User: The target is the putative septation protein SpoVG from Bacillota, possibly only one domain of it: MTITDIRVRKIYPTGKMRGIVSVTFDDEFVVHDIKVIEGQNGFFIAMPSRKTPEGEFKDICHPIKSEMRKMMQDAVLAAYDEAAKAQKEEENNQDQENESHTLEVDYEEE
The binder is a nanobody, and this is the starting design: DVQLVESGGGLVQPGGSLRLSCAASESIVSSNSMAWYRQGPGEQRELVAVILPGGLPIYADSVKGRFTISRDNAKNMVYLLMSNLRPEDTAVYYCNRFRSGPWGQGTQVTVSS
Where do the two meet?

Reply: Mostly on one target helix, from Met71 to Ala86, with the strand and loop residues Thr2 to Ile6 alongside. The site mixes greasy residues (Ile3, Ile6, Met71, Ala75, Leu77, Ala78) with acidic ones (Asp74, Asp81, Glu82). On the binder, numbered sequentially along the chain, CDR1 offers Ser33, CDR2 offers Leu52, Pro53, Leu56 and Ile58, and CDR3 offers Phe98 and Arg99. Framework Glu46 pairs with the target's Lys85. Everything here is computed, not measured: the structures are models, and each binding change reflects how a structure prediction model rates that variant's interface.

User: Take the starting design as the baseline. Give me a call on p.Phe98Tyr/p.Arg99Tyr, both in CDR3: keep, cut, or indifferent?

Reply: Cut; predicted binding worsens greatly. In the baseline, Phe98 lies against the target's Asp74, Leu77 and Ala78, while Arg99 touches Leu77 and forms a salt bridge with Asp81. The model cannot place the mutant reliably, so there are no new contacts to read. One likely factor is that Tyr99 has no positive charge to offer Asp81, but the pair doesn't separate the two mutations. The baseline stands.

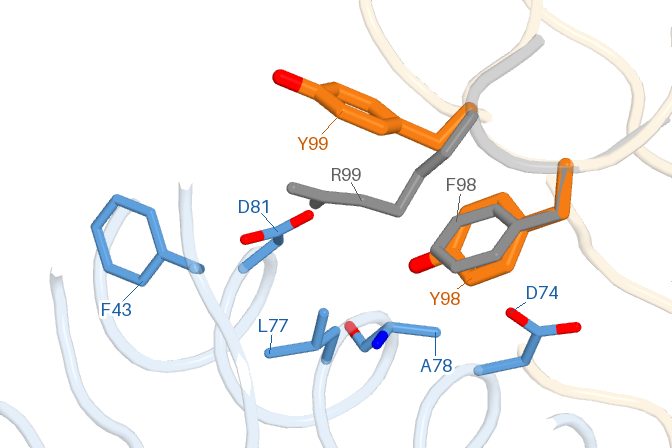
Close-up of p.Phe98Tyr/p.Arg99Tyr laid onto the earlier design's pose, with the old side chains gray, the new ones orange and the target's Asp74, Leu77, Ala78 and Asp81 blue. Only one of the repeated predictions is pictured each time, with dashes for its possible hydrogen bonds; some don't hold up in repeat predictions, and the text doesn't count them.

User: Does p.Phe98Val, alone on that baseline, weaken the interaction between the binder and the target?

Reply: Yes, it is predicted to weaken it greatly. Phe98 covers Asp74, Leu77 and Ala78 on the target helix; with Val98 the model no longer settles on a dependable pose. This is a single mutation, so the loss belongs to it. Valine is smaller and has no aromatic ring, which probably leaves that patch poorly covered. The baseline is unchanged.

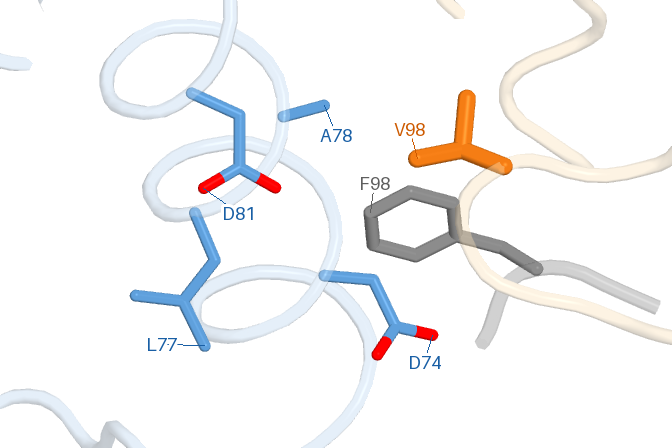
Close-up of p.Phe98Val near the target's Asp74, Leu77, Ala78 and Asp81.

User: I'd be obliged if you could tell me whether p.Leu56Asn/p.Arg99Ile, one mutation in CDR2 and one in CDR3, improves the affinity of this binder for the target.

Reply: No, predicted affinity drops sharply. Leu56 nestles against the target's Ile3, Thr4 and Ile6, and Arg99 holds its salt bridge with Asp81. Neither replacement gets a trustworthy position in the model. Isoleucine cannot pair with an acid, which may contribute, though the share owed to Asn56 is unknown. The baseline stays put.

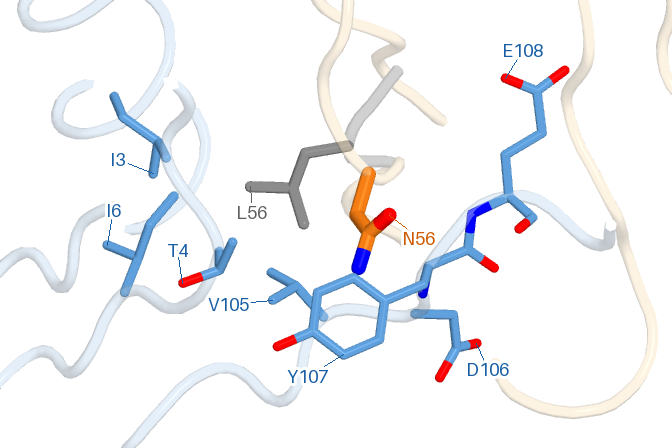
Close-up of p.Leu56Asn laid onto the earlier design's pose, near the target's Ile3, Thr4 and Ile6.

User: Give me a call on p.Ser33Leu/p.Pro57Thr, in CDR1 and CDR2: keep, cut, or indifferent?

Reply: Keep; predicted binding improves greatly. Ser33 hydrogen-bonds to the target's Asp74. Leu33 gives that up and rests against Asp74 and Ala75 instead. Residue 57 has no steady target contact before or after. The whole pose shifts: Leu47 reaches Glu82, Leu56 trades Ile3 for Asp5, and Ile58 trades Ile6 and Ala75 for Ala79. Leucine's greasy side chain probably suits Ala75 better than serine's, but the two mutations came together. This mutant, with Leu33 and Thr57, becomes the baseline.

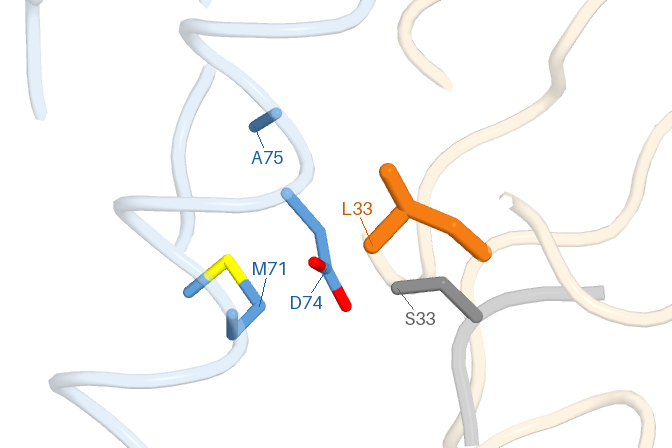
Close-up of p.Ser33Leu near the target's Met71, Asp74 and Ala75.

User: On the new baseline, does p.Phe98Trp in CDR3 weaken the interaction between the binder and the target?

Reply: No, the interaction is predicted to tighten, by a plain margin. Phe98 in this pose meets Asp74 and Ala78; Trp98 meets both and adds Leu77. There is a cost elsewhere, as Leu33 leaves Ala75 and Glu46 loses its salt bridge with Lys85. The larger aromatic side chain probably covers more of the helix, which would outweigh those losses. Trp98 is carried into the baseline.

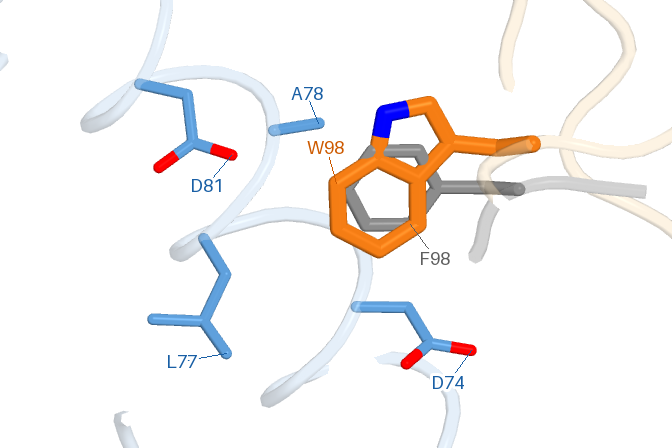
Close-up of p.Phe98Trp near the target's Asp74, Leu77, Ala78 and Asp81.

User: I'd like to know whether p.Gly54His/p.Leu56His, both in CDR2, improves the affinity of this binder for the target.

Reply: No, predicted affinity falls steeply. Gly54 only grazes the target's Thr2 and Ile3, while Leu56 sits firmly on Thr4, Asp5 and Ile6. With both histidines in place, the model finds no pose it can stand behind. Histidine is more polar than leucine and probably a poorer partner for Ile6, though Gly54 changed too and may share the blame. The baseline keeps Gly54 and Leu56.

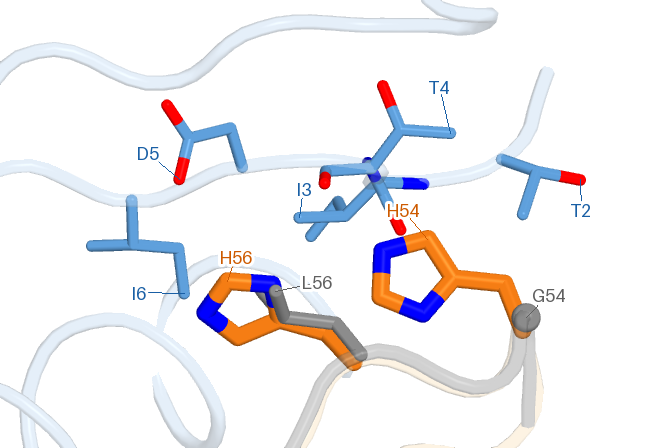
Close-up of p.Gly54His/p.Leu56His laid onto the earlier design's pose, near the target's Thr2, Ile3, Thr4, Asp5 and Ile6.

User: Give me a call on p.Trp98Tyr/p.Arg99Leu, side by side in CDR3: keep, cut, or indifferent?

Reply: Cut; binding is predicted to worsen, plainly but not drastically. Trp98 covers Asp74, Leu77 and Ala78, and Tyr98 keeps only Asp74 and Ala78. Arg99 merely brushes Leu77 in this baseline pose, and Leu99 has no steady contact at all. Tyrosine's smaller ring system probably covers less of the helix, but Leu99 may matter as well. The baseline retains Trp98 and Arg99.

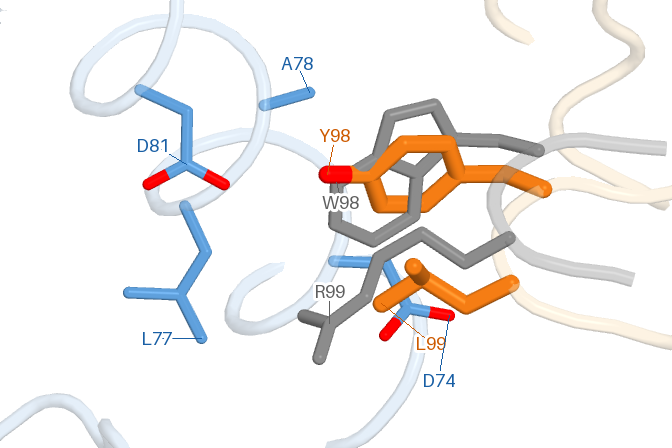
Close-up of p.Trp98Tyr/p.Arg99Leu near the target's Asp74, Leu77, Ala78 and Asp81.

User: Does p.Leu52Ile/p.Gly54Glu in CDR2 weaken the interaction between the binder and the target?

Reply: Yes, by a large predicted margin. Yet the contacts look healthy: Ile52 still touches the target's Ile3 and Ala75 as Leu52 does, Glu54 lies more fully on Thr2 and Ile3 than Gly54, and the backbone of Leu47 gains a hydrogen bond to Lys85. The pose does shift, but the listed contacts don't explain the drop, and nothing separates the two mutations. The baseline remains as it was.

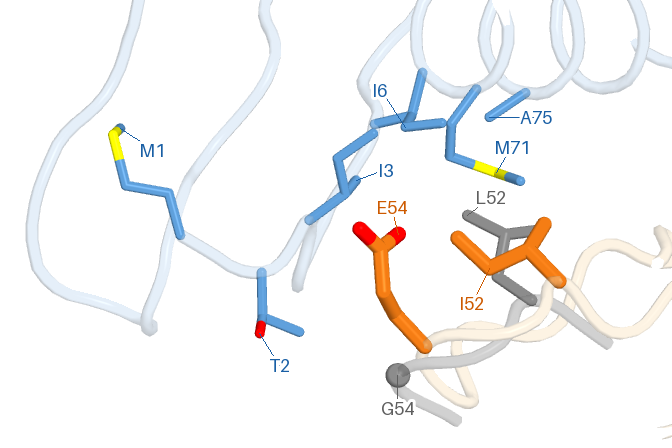
Close-up of p.Leu52Ile/p.Gly54Glu near the target's Thr2, Ile3 and Ala75.

User: I'd be glad to hear whether p.Thr57Ala/p.Ser100Gly, in CDR2 and CDR3, improves the affinity of this binder for the target.

Reply: Yes, predicted affinity improves, by a plain margin. Neither Thr57 nor Ser100 has a steady contact with the target, and neither do Ala57 and Gly100. The contacts therefore leave the gain unexplained, and it can't be assigned to one mutation. Both are carried forward, so the baseline now has Leu33, Ala57, Trp98 and Gly100.

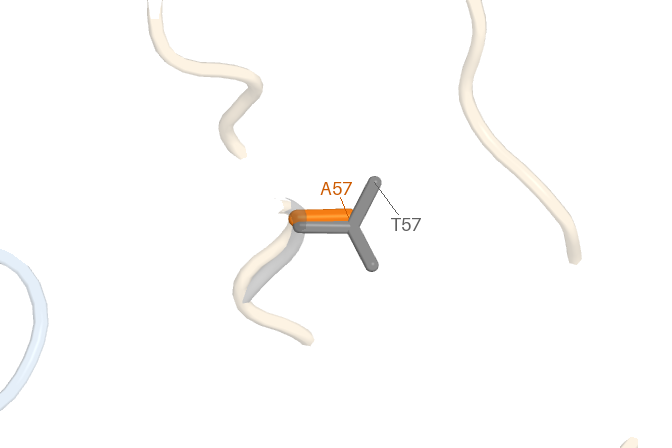
Close-up of p.Thr57Ala, with no target residue close enough to be drawn.

User: Give me a call on p.Leu33Arg/p.Arg99Phe, in CDR1 and CDR3: keep, cut, or indifferent?

Reply: Cut; predicted binding worsens greatly. In the baseline, Leu33 rests on the target's Met71 and Asp74, and Arg99 has its salt bridge with Asp81. The mutant gets no reliable pose. Phenylalanine cannot replace the charge facing Asp81, a probable part of the loss, while the effect of Arg33 stays entangled with it. The baseline holds.

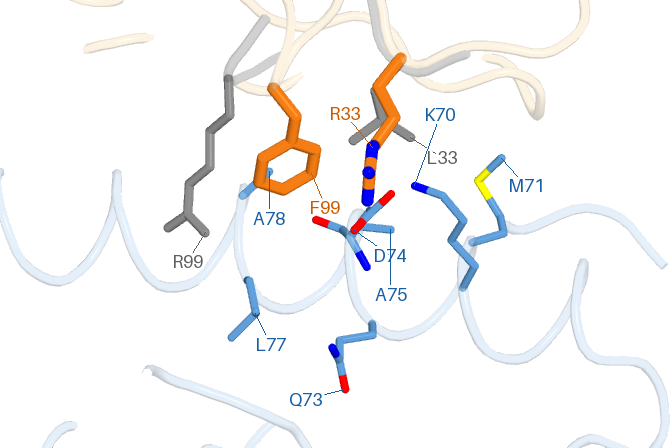
Close-up of p.Leu33Arg/p.Arg99Phe laid onto the earlier design's pose, near the target's Met71, Asp74 and Leu77.

User: Does p.Leu56Asn, this time by itself in CDR2, weaken the interaction between the binder and the target?

Reply: Yes, it is predicted to weaken it, by a plain margin. Leu56 packs against Thr4, Asp5 and Ile6; the Asn56 side chain instead hydrogen-bonds to the backbone of Thr4. Nearby, the backbone of Ser31 and the side chain of Asn32 gain hydrogen bonds to Lys70, and Leu33 picks up Ala75, but Leu52 lets go of Ile3 and Ala75. The new polar contacts apparently don't repay the lost greasy packing. Leu56 stays in the baseline.

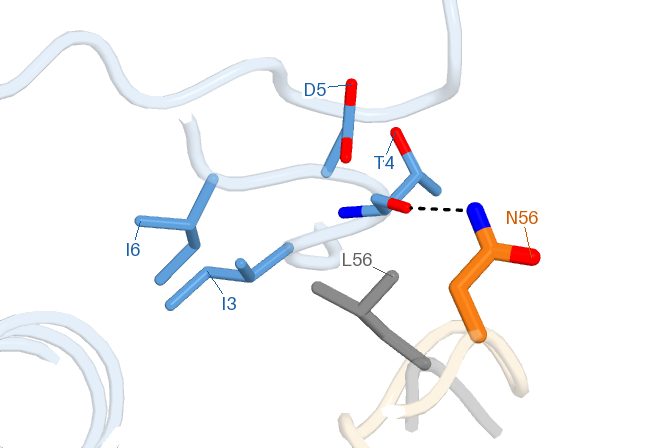
Close-up of p.Leu56Asn near the target's Ile3, Thr4, Asp5 and Ile6.

User: Does p.Leu56Asp/p.Trp98Tyr, in CDR2 and CDR3, improve the affinity of this binder for the target?

Reply: No, predicted affinity drops sharply. Leu56 covers Thr4, Asp5 and Ile6, and Trp98 covers Asp74, Leu77 and Ala78. Once both are changed, the model loses confidence in where the binder sits. Asp56 would bring a negative charge close to the target's own Asp5, a likely source of repulsion, but Tyr98 could also contribute. The baseline is untouched.

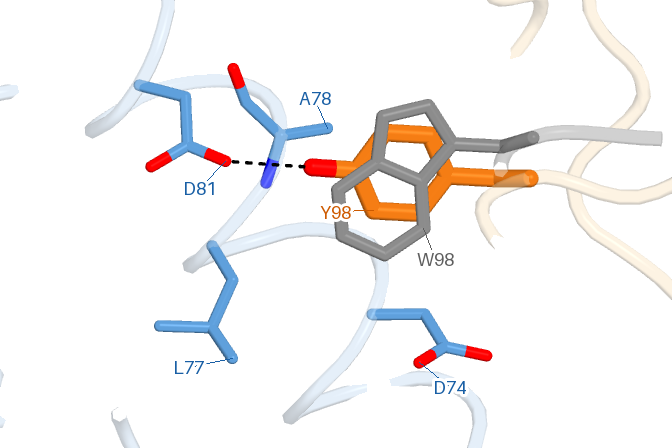
Close-up of p.Trp98Tyr near the target's Asp74, Leu77, Ala78 and Asp81.

User: Give me a call on p.Leu33Trp/p.Pro53Glu, in CDR1 and CDR2: keep, cut, or indifferent?

Reply: Cut; binding is predicted to worsen greatly. Leu33 touches Met71 and Asp74, and Pro53 also leans on Met71. No dependable pose emerges for the mutant. A charged glutamate is probably a poor match for greasy Met71, though the much bulkier Trp33 may be just as much at fault. Leu33 and Pro53 remain in the baseline.

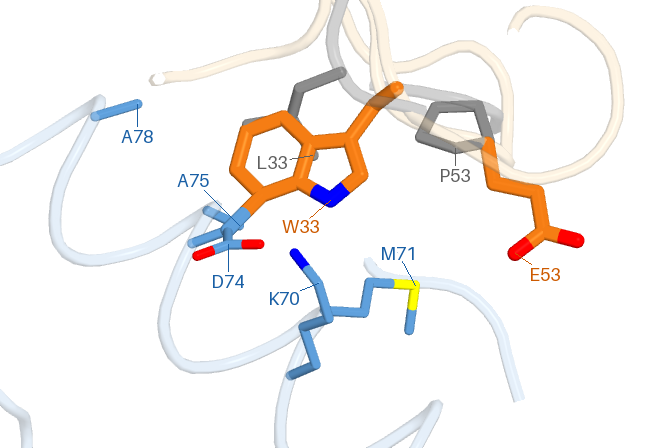
Close-up of p.Leu33Trp/p.Pro53Glu near the target's Met71, Asp74 and Ala75.

User: Does p.Pro53Ile/p.Leu56Phe, both in CDR2, weaken the interaction between the binder and the target?

Reply: No, the interaction is predicted to be essentially unaffected. Phe56 meets the same Thr4, Asp5 and Ile6 as Leu56, plausibly because both side chains are large and greasy. Ile53 loses Pro53's contact with Met71, but Asn32 moves onto Met71, while Leu33 exchanges Met71 for Ala75. With no gain to bank, the baseline keeps Pro53 and Leu56.

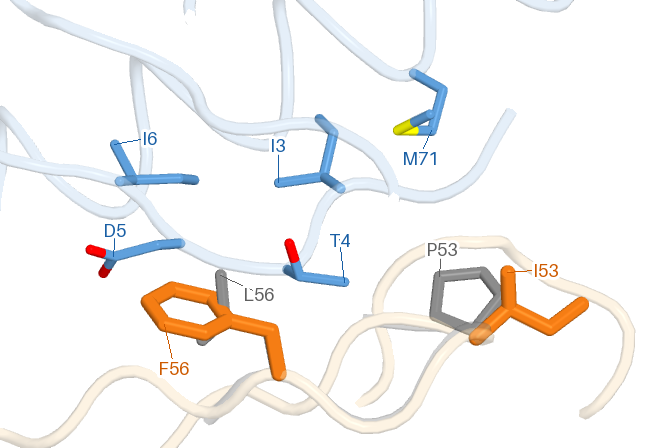
Close-up of p.Pro53Ile/p.Leu56Phe near the target's Thr4, Asp5, Ile6 and Met71.

User: Tell me, if you would, whether p.Leu52Arg/p.Leu56Phe in CDR2 improves the affinity of this binder for the target.

Reply: No, predicted affinity falls a long way. Leu52 packs against the target's Ile3 and Ala75, and Leu56 against Thr4, Asp5 and Ile6; the mutant has no trustworthy pose. Since Phe56 is tolerated alongside Ile53, suspicion falls on Arg52, whose charge probably sits badly against two greasy residues. That remains an inference, as Arg52 isn't tested alone. The baseline stands.

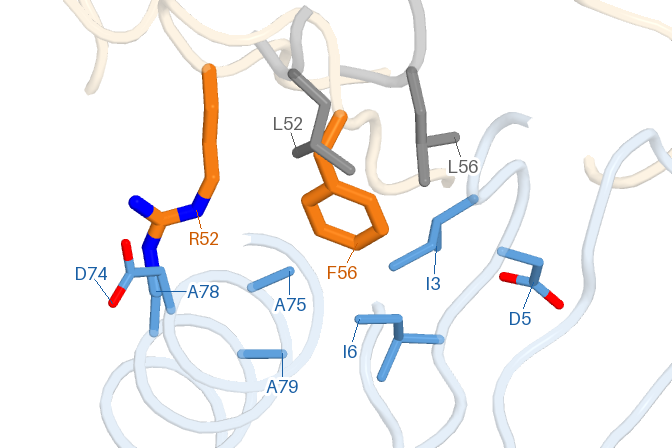
Close-up of p.Leu52Arg/p.Leu56Phe near the target's Ile3, Asp5, Ile6 and Ala75.

User: Give me a call on p.Leu56Phe/p.Arg99Tyr, in CDR2 and CDR3: keep, cut, or indifferent?

Reply: Cut; predicted binding worsens greatly. Phe56 again holds Thr4, Asp5 and Ile6, just as Leu56 does. The visible change is at 99, where Arg99's salt bridge with Asp81 gives way to a tyrosine that only skims Lys70 and Asp74. Losing that charge pairing is the likelier cause, though the mutations came as a pair. The baseline keeps Leu56 and Arg99.

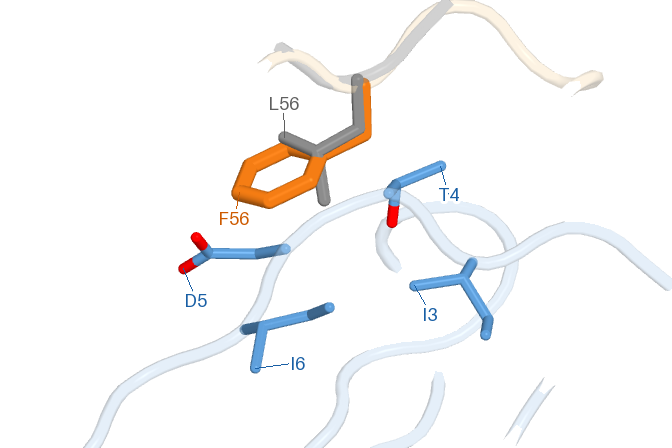
Close-up of p.Leu56Phe near the target's Ile3, Thr4, Asp5 and Ile6.

User: Which design is the best overall, then?

Reply: The one that arrives with p.Thr57Ala/p.Ser100Gly. Relative to the starting design it carries p.Ser33Leu, p.Pro57Ala, p.Phe98Trp and p.Ser100Gly, and its predicted binding is far better. The model is confident of its interface, but whether it really binds is unknown. Its sequence is: DVQLVESGGGLVQPGGSLRLSCAASESIVSSNLMAWYRQGPGEQRELVAVILPGGLAIYADSVKGRFTISRDNAKNMVYLLMSNLRPEDTAVYYCNRWRGGPWGQGTQVTVSS

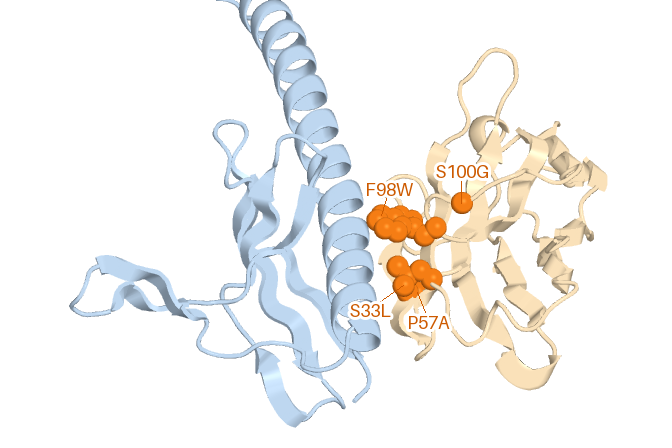
The whole final complex, with the target pale blue, the binder pale orange and the side chains that differ from the start shown as orange spheres.

User: What does this target want from a binder?

Reply: The predictions favor a greasy surface with one well-placed positive charge. At 98, a large aromatic side chain should cover Asp74, Leu77 and Ala78: tryptophan beats phenylalanine, valine fails badly on its own, and tyrosine appears only in mutants that lose ground. At 99, arginine opposite Asp81 looks worth keeping, since every mutant that replaces it does worse, though always with a second mutation present.

At 56, a sizeable greasy side chain suits Thr4, Asp5 and Ile6. Leucine serves well and phenylalanine seems to substitute for it, whereas asparagine alone costs binding, and histidine and aspartate appear only in losing pairs. At 33, leucine is favored against Met71 and Asp74; arginine and tryptophan both belong to pairs that fail. At 52, leucine against Ile3 and Ala75 is the safe choice, with isoleucine and arginine untested alone.

Proline at 53 can apparently give way to isoleucine, but glutamate there is doubtful, as are histidine or glutamate in place of Gly54. Positions 57 and 100 are a reminder that residues without target contacts can still shift the prediction, for reasons the contacts don't show.